# Design review: a helical minibinder against a Tropicimonas acetyltransferase

The site on this putative acetyltransferase from Tropicimonas poses a mixed chemical problem. A small hydrophobic patch lies between a helix bearing both positive and negative charges and a proline-rich loop with exposed backbone. A binder has to cover the patch while compensating the polar groups around it for the water they lose.

Target sequence: MSAAQIRRGDPREPGATALLRASQEIMHASSPPEARNYLPIDKLVAPEIHFFVAEVGEDAQGCVALAERDGYGEVKSMFVRADMRGSGLAAELLAHVEQEARQLGFPLMLLETGTELKAALRFYERSGYAYRGAFGDYTPTPWSLYMEKAL

Starting binder sequence: MSEKEKELKKELEELKKEFPEAVKEIEELLEELAKEFKKNPSSKNPEIDFKIYKKMYEIIKKSSDSDDDDRIFLITRINPIIVYFYNKLKEELK

A model of the two together, with the target as the first chain:
């Protein structure tokens, strides 16, 4: 029995938009404005962004984006519904964007995550990510951690 | 000294009670950072930034070996301290 199917999607699809809004609501409830580093939907439709949706049947349960950067891929907008946590869906979504980044020829995957998101930190560590300093246009802040994985 | 700096130094002293070796090594890392900035005052070297955070991670991993909860706890508490003092040193060199 298949749990979820991952496909390329558009962040403006109703299911994807609902996931992104749920993620943003959680961030707004738990983080100050300067710790909110999510991309709004109008930036997620840019051509360098590859957006993926995980569905059970037609019901969207999680999403993730791969952003093409100069010399690396960046994980953005990773979100899994609360009732799907612990199911392995986040790992499947992460593996999917890592494979997309490899196919695009990137040697490195980078991400930013909030220090308050301890479950996310544990998840990325167990997924082979290691801590590093800020990258790209990010500047160090006390609320953000940065991680990398060689692909 | 600012109220924020006092809070962070107090947090470091409390961490030292439970993780004395990690805190000792972090304090040594901050001293090495200060020496490097004095030696190269105009450095905006991304390689130095990378080395500092890589060393921080290695210290934390060593001090929390095989315990994910201790590692996550240390990282989330030490990161703000490193960020504050790193930025303070960079401002002092301007």
């Amino acid at each position: 029995m298949s749990a979820a199917q991952i496909r390329r999607g558009d962040p403006r699809e109703p299911g994807a938009t609902a996931l992104l809004r749920a993620s943003q609501e959680i961030m707004h409830a738990s983080s100050p404005p300067e710790a909110r580093n999510y991309l709004p939907i109008d930036k997620l439709v840019a051509p360098e962004i590859h957006f993926f949706v995980a569905e059970v049947g037609e019901d969207a349960q999680g999403c993730v984006a791969l952003a093409e950067r100069d010399g690396y891929g960046e994980v953005k907008s990773m979100f899994v519904r609360a009732d799907m946590r612990g199911s392995g869906l986040a790992a499947e979504l992460l593996a999917h964007v890592e494979q997309e980044a490899r196919q695009l020829g990137f040697p490195l995957m980078l991400l930013e995550t909030g220090t308050e998101l301890k479950a996310a930190l544990r998840f990325y560590e167990r997924s082979g990510y290691a801590y590093r300093g800020a990258f790209g246009d990010y500047t160090p802040t006390p609320w953000s951690l940065y991680m990398e994985k060689a692909l | 000294m600012s109220e924020k700096e006092k809070e962070l130094k107090k947090e470091l002293e409390e961490l030292k009670k439970e993780f004395p070796e990690a805190v000792k090594e972090i304090e040594e890392l901050l001293e090495e950072l200060a020496k490097e900035f004095k030696k190269n005052p105009s450095s905006k070297n991304p390689e130095i930034d990378f080395k500092i955070y890589k060393k921080m991670y290695e210290i934390i991993k060593k001090s929390s070996d095989s315990d994910d909860d201790d590692r996550i706890f240390l990282i989330t508490r030490i990161n703000p301290i490193i960020v504050y003092f790193y930025n303070k040193l960079k401002e002092e060199l301007k």

All structures and binding outcomes here are computational predictions, with nothing measured at the bench.

The 94-residue binder meets the target with helices 3 and 4. From helix 3, Y53 and Y57 lie along target residues A130 to G133. On helix 4, D68, D69 and R71 face the target's charged helix, I72 and I75 reach the region of target L121, Y131 and L145, and N79, P80 and V83 follow the target from P140 to L145. Every residue numbered above 100 belongs to the target.

## Round 1: I72T+N79D+N87Q

After I72T+N79D+N87Q, the binder is predicted to bind far more loosely than the starting design. Originally, I72 rests against target K118, L121 and R122, N79 hydrogen-bonds to the backbone of target S144, and N87 only grazes target P140. The variant cannot be placed reliably, so its contacts are unknown. Lost hydrophobic surface at 72 and a lost hydrogen-bond donor at 79 are both plausible causes, but the three helix 4 replacements cannot be separated.

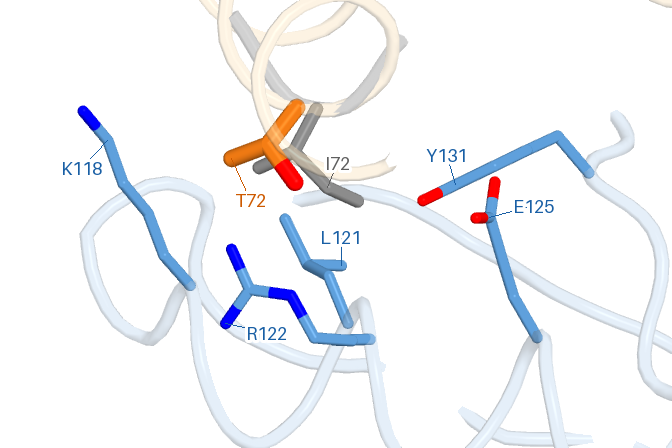
I72T, with the variant laid onto the earlier design's pose, shows the old side chain in gray, the new in orange, and target K118, L121, R122, E125 and Y131 in blue. Throughout, dashed lines are the polar contacts of just the one model drawn; some don't hold up in repeat predictions, and the text doesn't count them.

## Round 2: R71Y+P80E

Relative to the starting design, R71Y+P80E is predicted to weaken the association. Y71 hydrogen-bonds to target E125 and touches target Y131, but gives up the salt bridge that arginine makes with E125. E80 still meets target P142, as proline does. A neutral hydrogen bond may be a poor substitute for the charge pair, though the glutamate could also account for the loss.

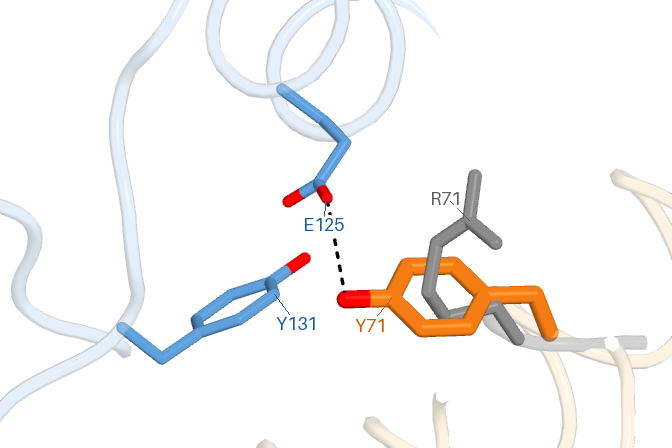
R71Y is shown with target E125 and Y131.

## Round 3: P80Q

With P80Q alone, the complex is expected to form less readily. Glutamine keeps the contact with target P142, and binder N79 even gains a hydrogen bond to that residue's backbone, so the contacts do not explain the decline. Proline's compact ring, or its effect on the shape of helix 4, may suit this spot better than a long polar side chain. The starting design stays in place.

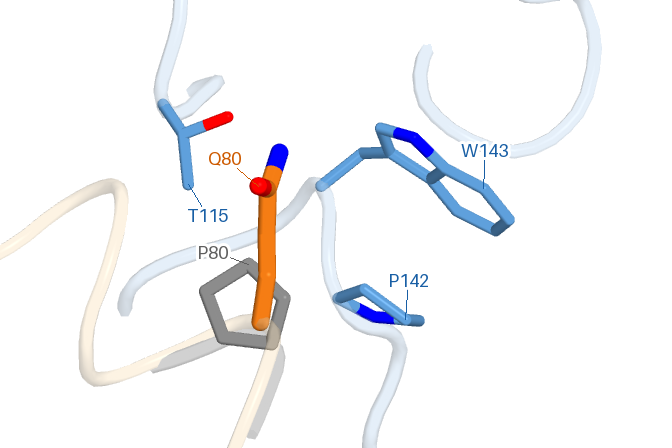
P80Q is shown with target T115, P142 and W143.

## Round 4: F50D

Judged against the starting design, F50D confers improved predicted binding. F50, on helix 3, has no lasting contact with the target. Aspartate forms a salt bridge with target R132 and a hydrogen bond to the backbone of G133. A short carboxylate seems well matched to this loop, where a positive side chain and a backbone donor sit side by side. F50D is carried forward.

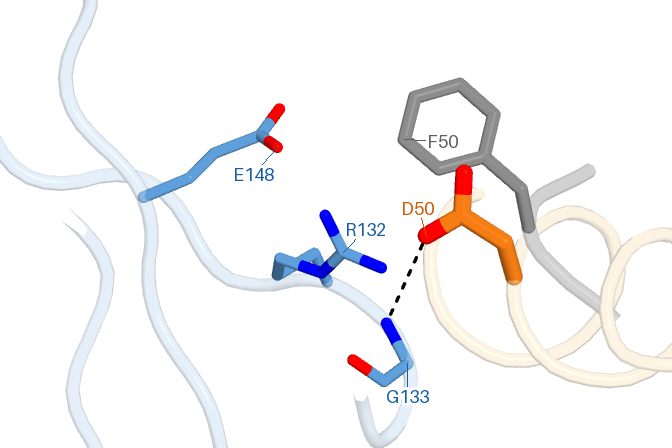
F50D is shown with target R132, G133 and E148.

## Round 5: R71N+I75W+V83Y

For R71N+I75W+V83Y, modelled affinity falls far below that of the best design so far. Beforehand, R71 pairs with target E125, I75 sits against target Y131 and L145, and V83 lies along target P140 to P142. No trustworthy binding pose emerges for the variant. Removing a charge while placing two bulky rings on the contact face of helix 4 may prevent it from seating, although no single replacement can be blamed.

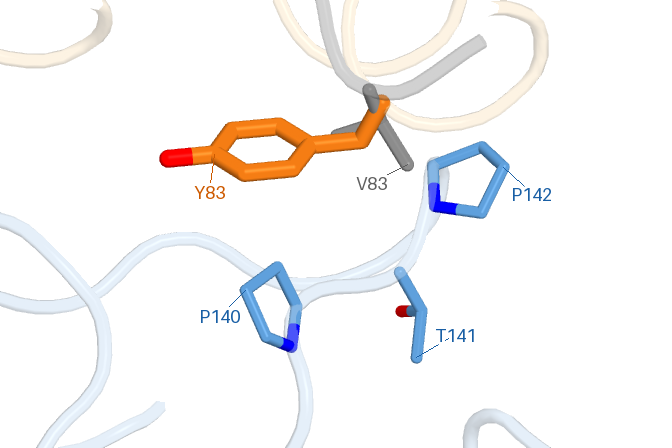
V83Y is shown with target P140, T141 and P142.

## Round 6: D68I+I72W

The D68I+I72W variant is predicted to bind tighter than the best design so far. D68 places a negative charge near target E125, whereas isoleucine removes that repulsion and leans against target R122. At 72, tryptophan keeps the contact with target K118, gives up L121 and R122, and donates a hydrogen bond to the backbone of T115.

Other binder residues adjust. D69 switches its salt bridge from target R122 to K118, Y57 reaches target L145, and N79 leaves target S144 and L145 while gaining a hydrogen bond to the T141 backbone. Either replacement could drive the gain, and both are carried forward.

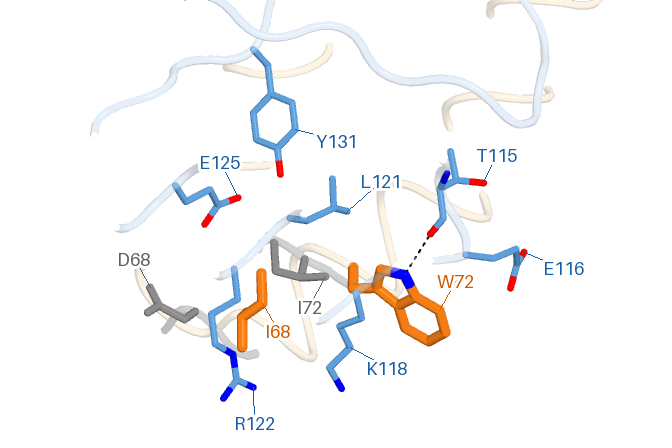
I72W and D68I are shown with target residues including T115, K118, R122 and E125.

## Round 7: K35E+Y53M+N79S

After K35E+Y53M+N79S, the binder is expected to hold the target more loosely. Position 35, on helix 2, makes no steady contact in either form. Y53 spans target G133 and P140, while methionine reaches only G133. N79 now hydrogen-bonds to the backbone of target T141 and P142, but the shorter serine merely brushes T141. The losses at 53 and 79 both loosen the hold on the same loop, which may explain the result.

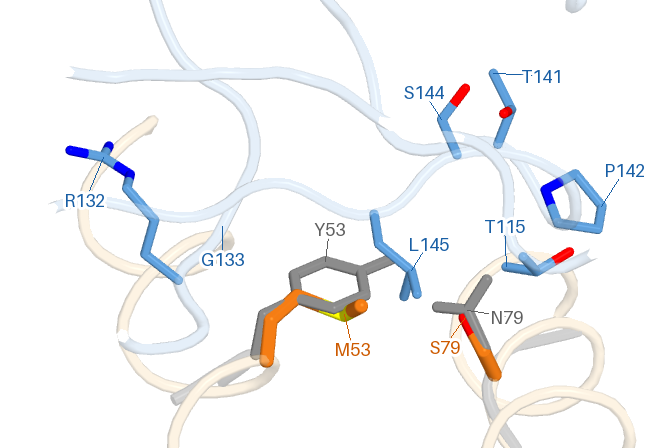
N79S and Y53M are shown with target residues including R132, G133, T141 and P142.

## Round 8: W72I+N79S

Relative to the best design so far, W72I+N79S weakens the computed association. Isoleucine regains target L121 but cannot hydrogen-bond to T115, and serine again drops the bonds to target T141 and P142. The binder also shifts, and its D50 loses both target R132 and G133. The backbone hydrogen bonds made by helix 4 may therefore help position helix 3, though the share of each replacement is unknown.

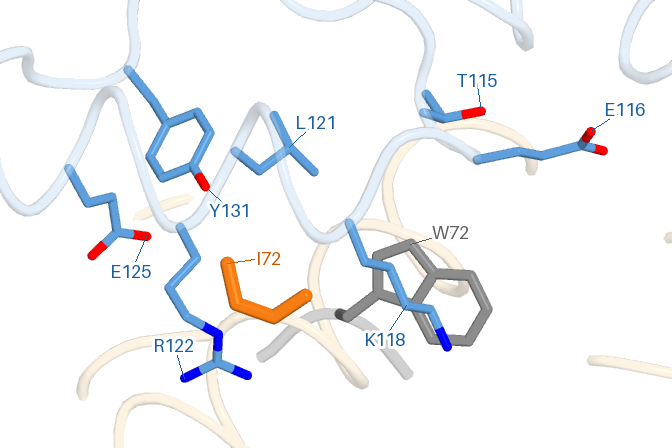
W72I is shown with target residues including T115, E116, K118 and L121.

## Round 9: R71H+I75T

Upon R71H+I75T, the complex is predicted to form far less readily. Histidine, shorter than arginine and mostly neutral, touches target Y131 and loses the salt bridge to E125. Threonine keeps target L145 but lacks isoleucine's contact with Y131. The pair removes a charge interaction and brings a hydroxyl to the hydrophobic patch, either of which could be costly.

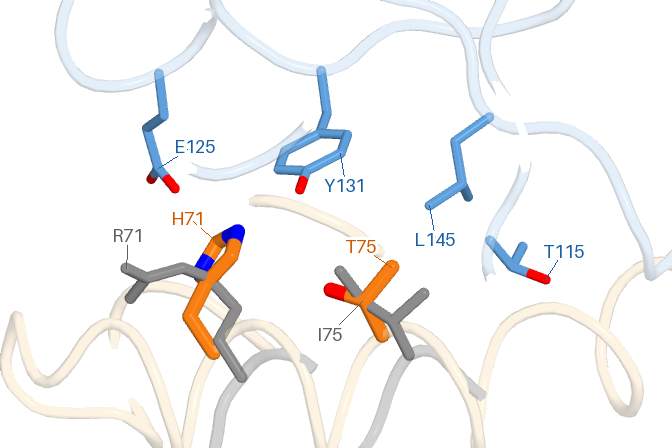
I75T and R71H are shown with target T115, E125, Y131 and L145.

## Round 10: D49N+Y57Q+D69N

Judged against the best design so far, D49N+Y57Q+D69N confers greatly diminished predicted binding. Before the change, D49 only skims target G133, Y57 covers target Y131 and L145, and D69 pairs with target K118. The variant's position on the target is too uncertain to read. Losing the aromatic ring and the charge at 69 seems more consequential than altering the peripheral D49, but that is inferred from the old contacts alone.

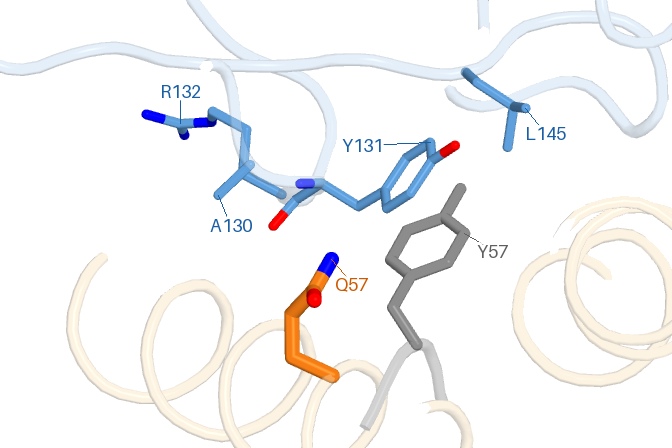
Y57Q is shown with target A130, Y131, R132 and L145.

## Round 11: K54R

With K54R, modelled affinity stays about level with the best design so far. Both lysine and arginine at this helix 3 position lie against target R132 and form a salt bridge with target E148. Arginine also brings its charge close to that of R132, with no evident net cost. Either basic residue appears adequate, and the replacement is not adopted in this round.

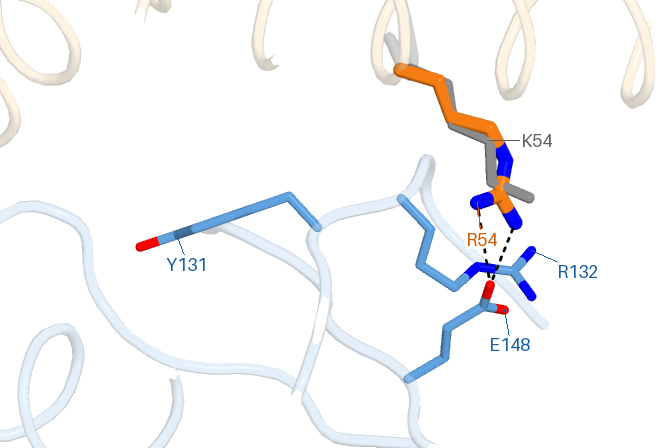
K54R is shown with target Y131, R132 and E148.

## Round 12: N79T

The N79T variant is expected to bind more weakly than the best design so far. Threonine touches target P142 but loses asparagine's hydrogen bonds to the T141 and P142 backbone. A new contact between binder W72 and target E116 does not make up the difference. Because it stands alone, this replacement is the clearest evidence for asparagine here, whose amide probably reaches backbone groups that a short hydroxyl side chain cannot.

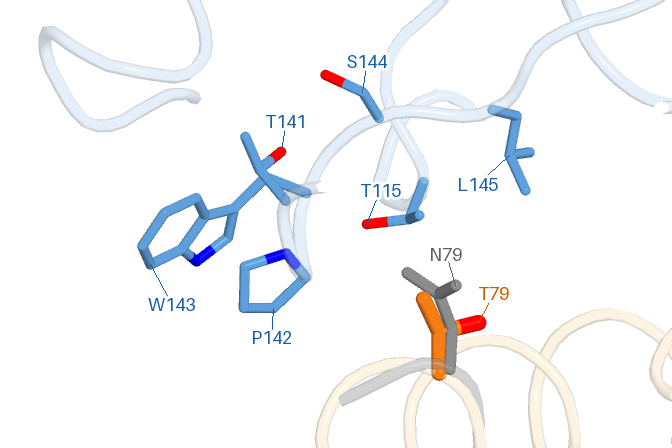
N79T is shown with target residues including T141, P142, S144 and L145.

## Round 13: Y57I+P80K

After Y57I+P80K, the binder is predicted to bind more loosely. Isoleucine retains target Y131 but falls short of L145, while K80 keeps the contact with target P142. Elsewhere on helix 3, D50 loses its salt bridge to target R132, K54 parts from the same residue, and Y53 leaves target P140. Tyrosine may help seat this helix, but replacing P80 is unfavorable by itself in round 3, so the cause may be shared.

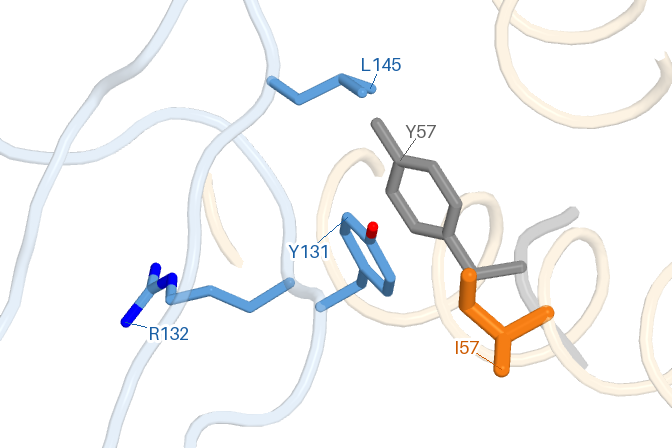
Y57I is shown with target Y131, R132 and L145.

## Round 14: D49E+I75V+N79S

Relative to the best design so far, D49E+I75V+N79S sharply weakens the predicted association. The longer E49 reaches target P140, but valine keeps only target L145 and loses Y131, and serine again makes no hydrogen bond to the target loop. As in round 9, a smaller residue at 75 accompanies a large decline. This suggests that isoleucine's reach matters, although no round tests it alone.

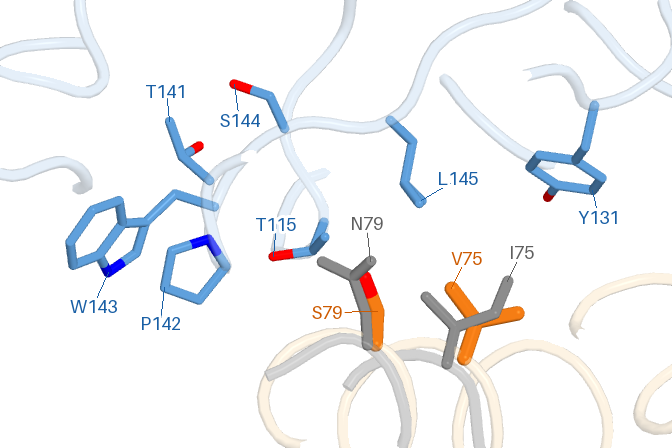
N79S and I75V are shown with target residues including Y131, T141, P142 and L145.

## Round 15: N45M

Upon N45M, the complex is computed to form about as readily as before. Neither asparagine nor methionine at this helix 3 position makes a persistent contact with the target. The added hydrophobic surface apparently has nothing to meet, and N45 is kept.

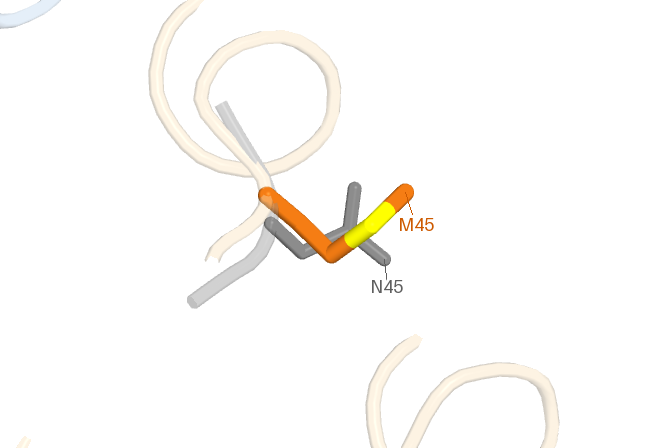
N45M is shown, with no target residue close enough to be drawn.

## Round 16: P46A+K54R+Y86A

Judged against the best design so far, P46A+K54R+Y86A confers improved predicted binding. Position 46, on helix 3, has no steady target contact before or after. R54 keeps the salt bridge to target E148 and the contact with R132. On helix 4, Y86A removes a contact with target P140, while W72 gains one with target E116.

These contacts do not readily explain the gain. Since K54R alone is neutral, the alanines or the combination are the likelier source, perhaps through alanine's preference for helices. All three replacements are carried forward.

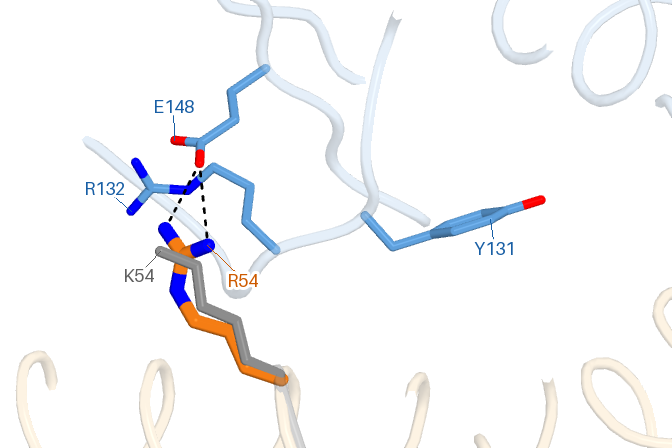
K54R is shown beside target Y131, R132 and E148.

## Round 17: D50Y

With D50Y, modelled affinity drops far below that of the best design so far. The salt bridge to target R132 and the hydrogen bond to the G133 backbone both disappear, and tyrosine finds no stable partner. Binder R54 also loses contact with R132, although Y57 picks it up. Together with round 4, this suggests that the loop rewards a small acidic group and offers little to an aromatic ring at this position. D50 is kept.

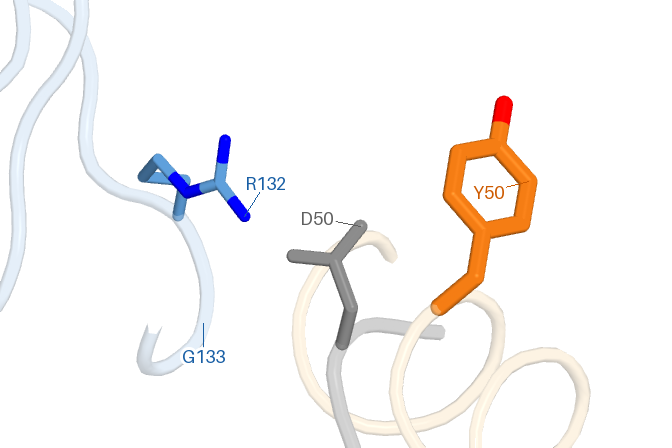
D50Y is shown with target R132 and G133.

## The resulting design

The best design overall comes from round 16 and carries P46A+F50D+K54R+D68I+I72W+Y86A. It is predicted to bind far better than the starting design, and its interface is modelled with confidence.

Final binder sequence: MSEKEKELKKELEELKKEFPEAVKEIEELLEELAKEFKKNPSSKNAEIDDKIYRKMYEIIKKSSDSDIDDRWFLITRINPIIVYFANKLKEELK

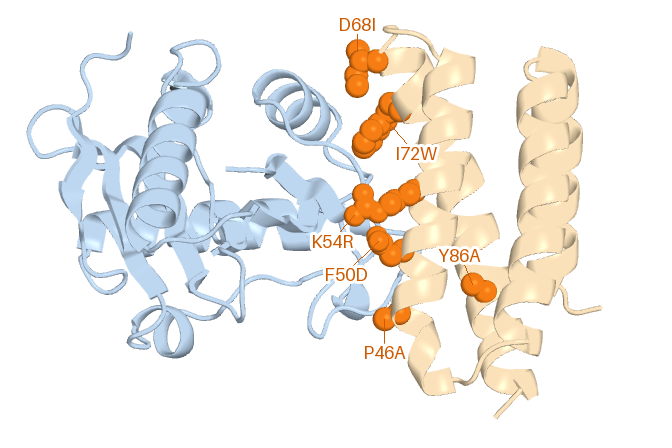
The whole final complex is shown with the target in pale blue, the binder in pale orange, and the side chains that differ from the start as orange spheres.

## What this target wants from a binder

The predictions favor a hydrophobic center flanked by well-placed polar groups. Single replacements give the firmest guidance: aspartate at binder position 50 for target R132 and G133, asparagine at 79 for the backbone of target T141 and P142, and proline at 80 against P142. Either lysine or arginine serves at 54, opposite target E148.

Grouped replacements give more tentative support to Y57 and I75 over target Y131 and L145, R71 paired with target E125, and D69 paired with target K118. They also favor a nonpolar residue at 68 together with tryptophan at 72. In the final model that ring lies against target E116 and K118 without its earlier hydrogen bond to T115, so its shape may matter more than that bond. Binder Y53 and V83 complete the cover around target P140.

The predictions disfavor aromatic rings at 50, short hydroxyl side chains at 79 and long polar ones at 80. Every combination that removes R71 or changes the size of I75 also fares poorly, so the modelled interface is best served by keeping both.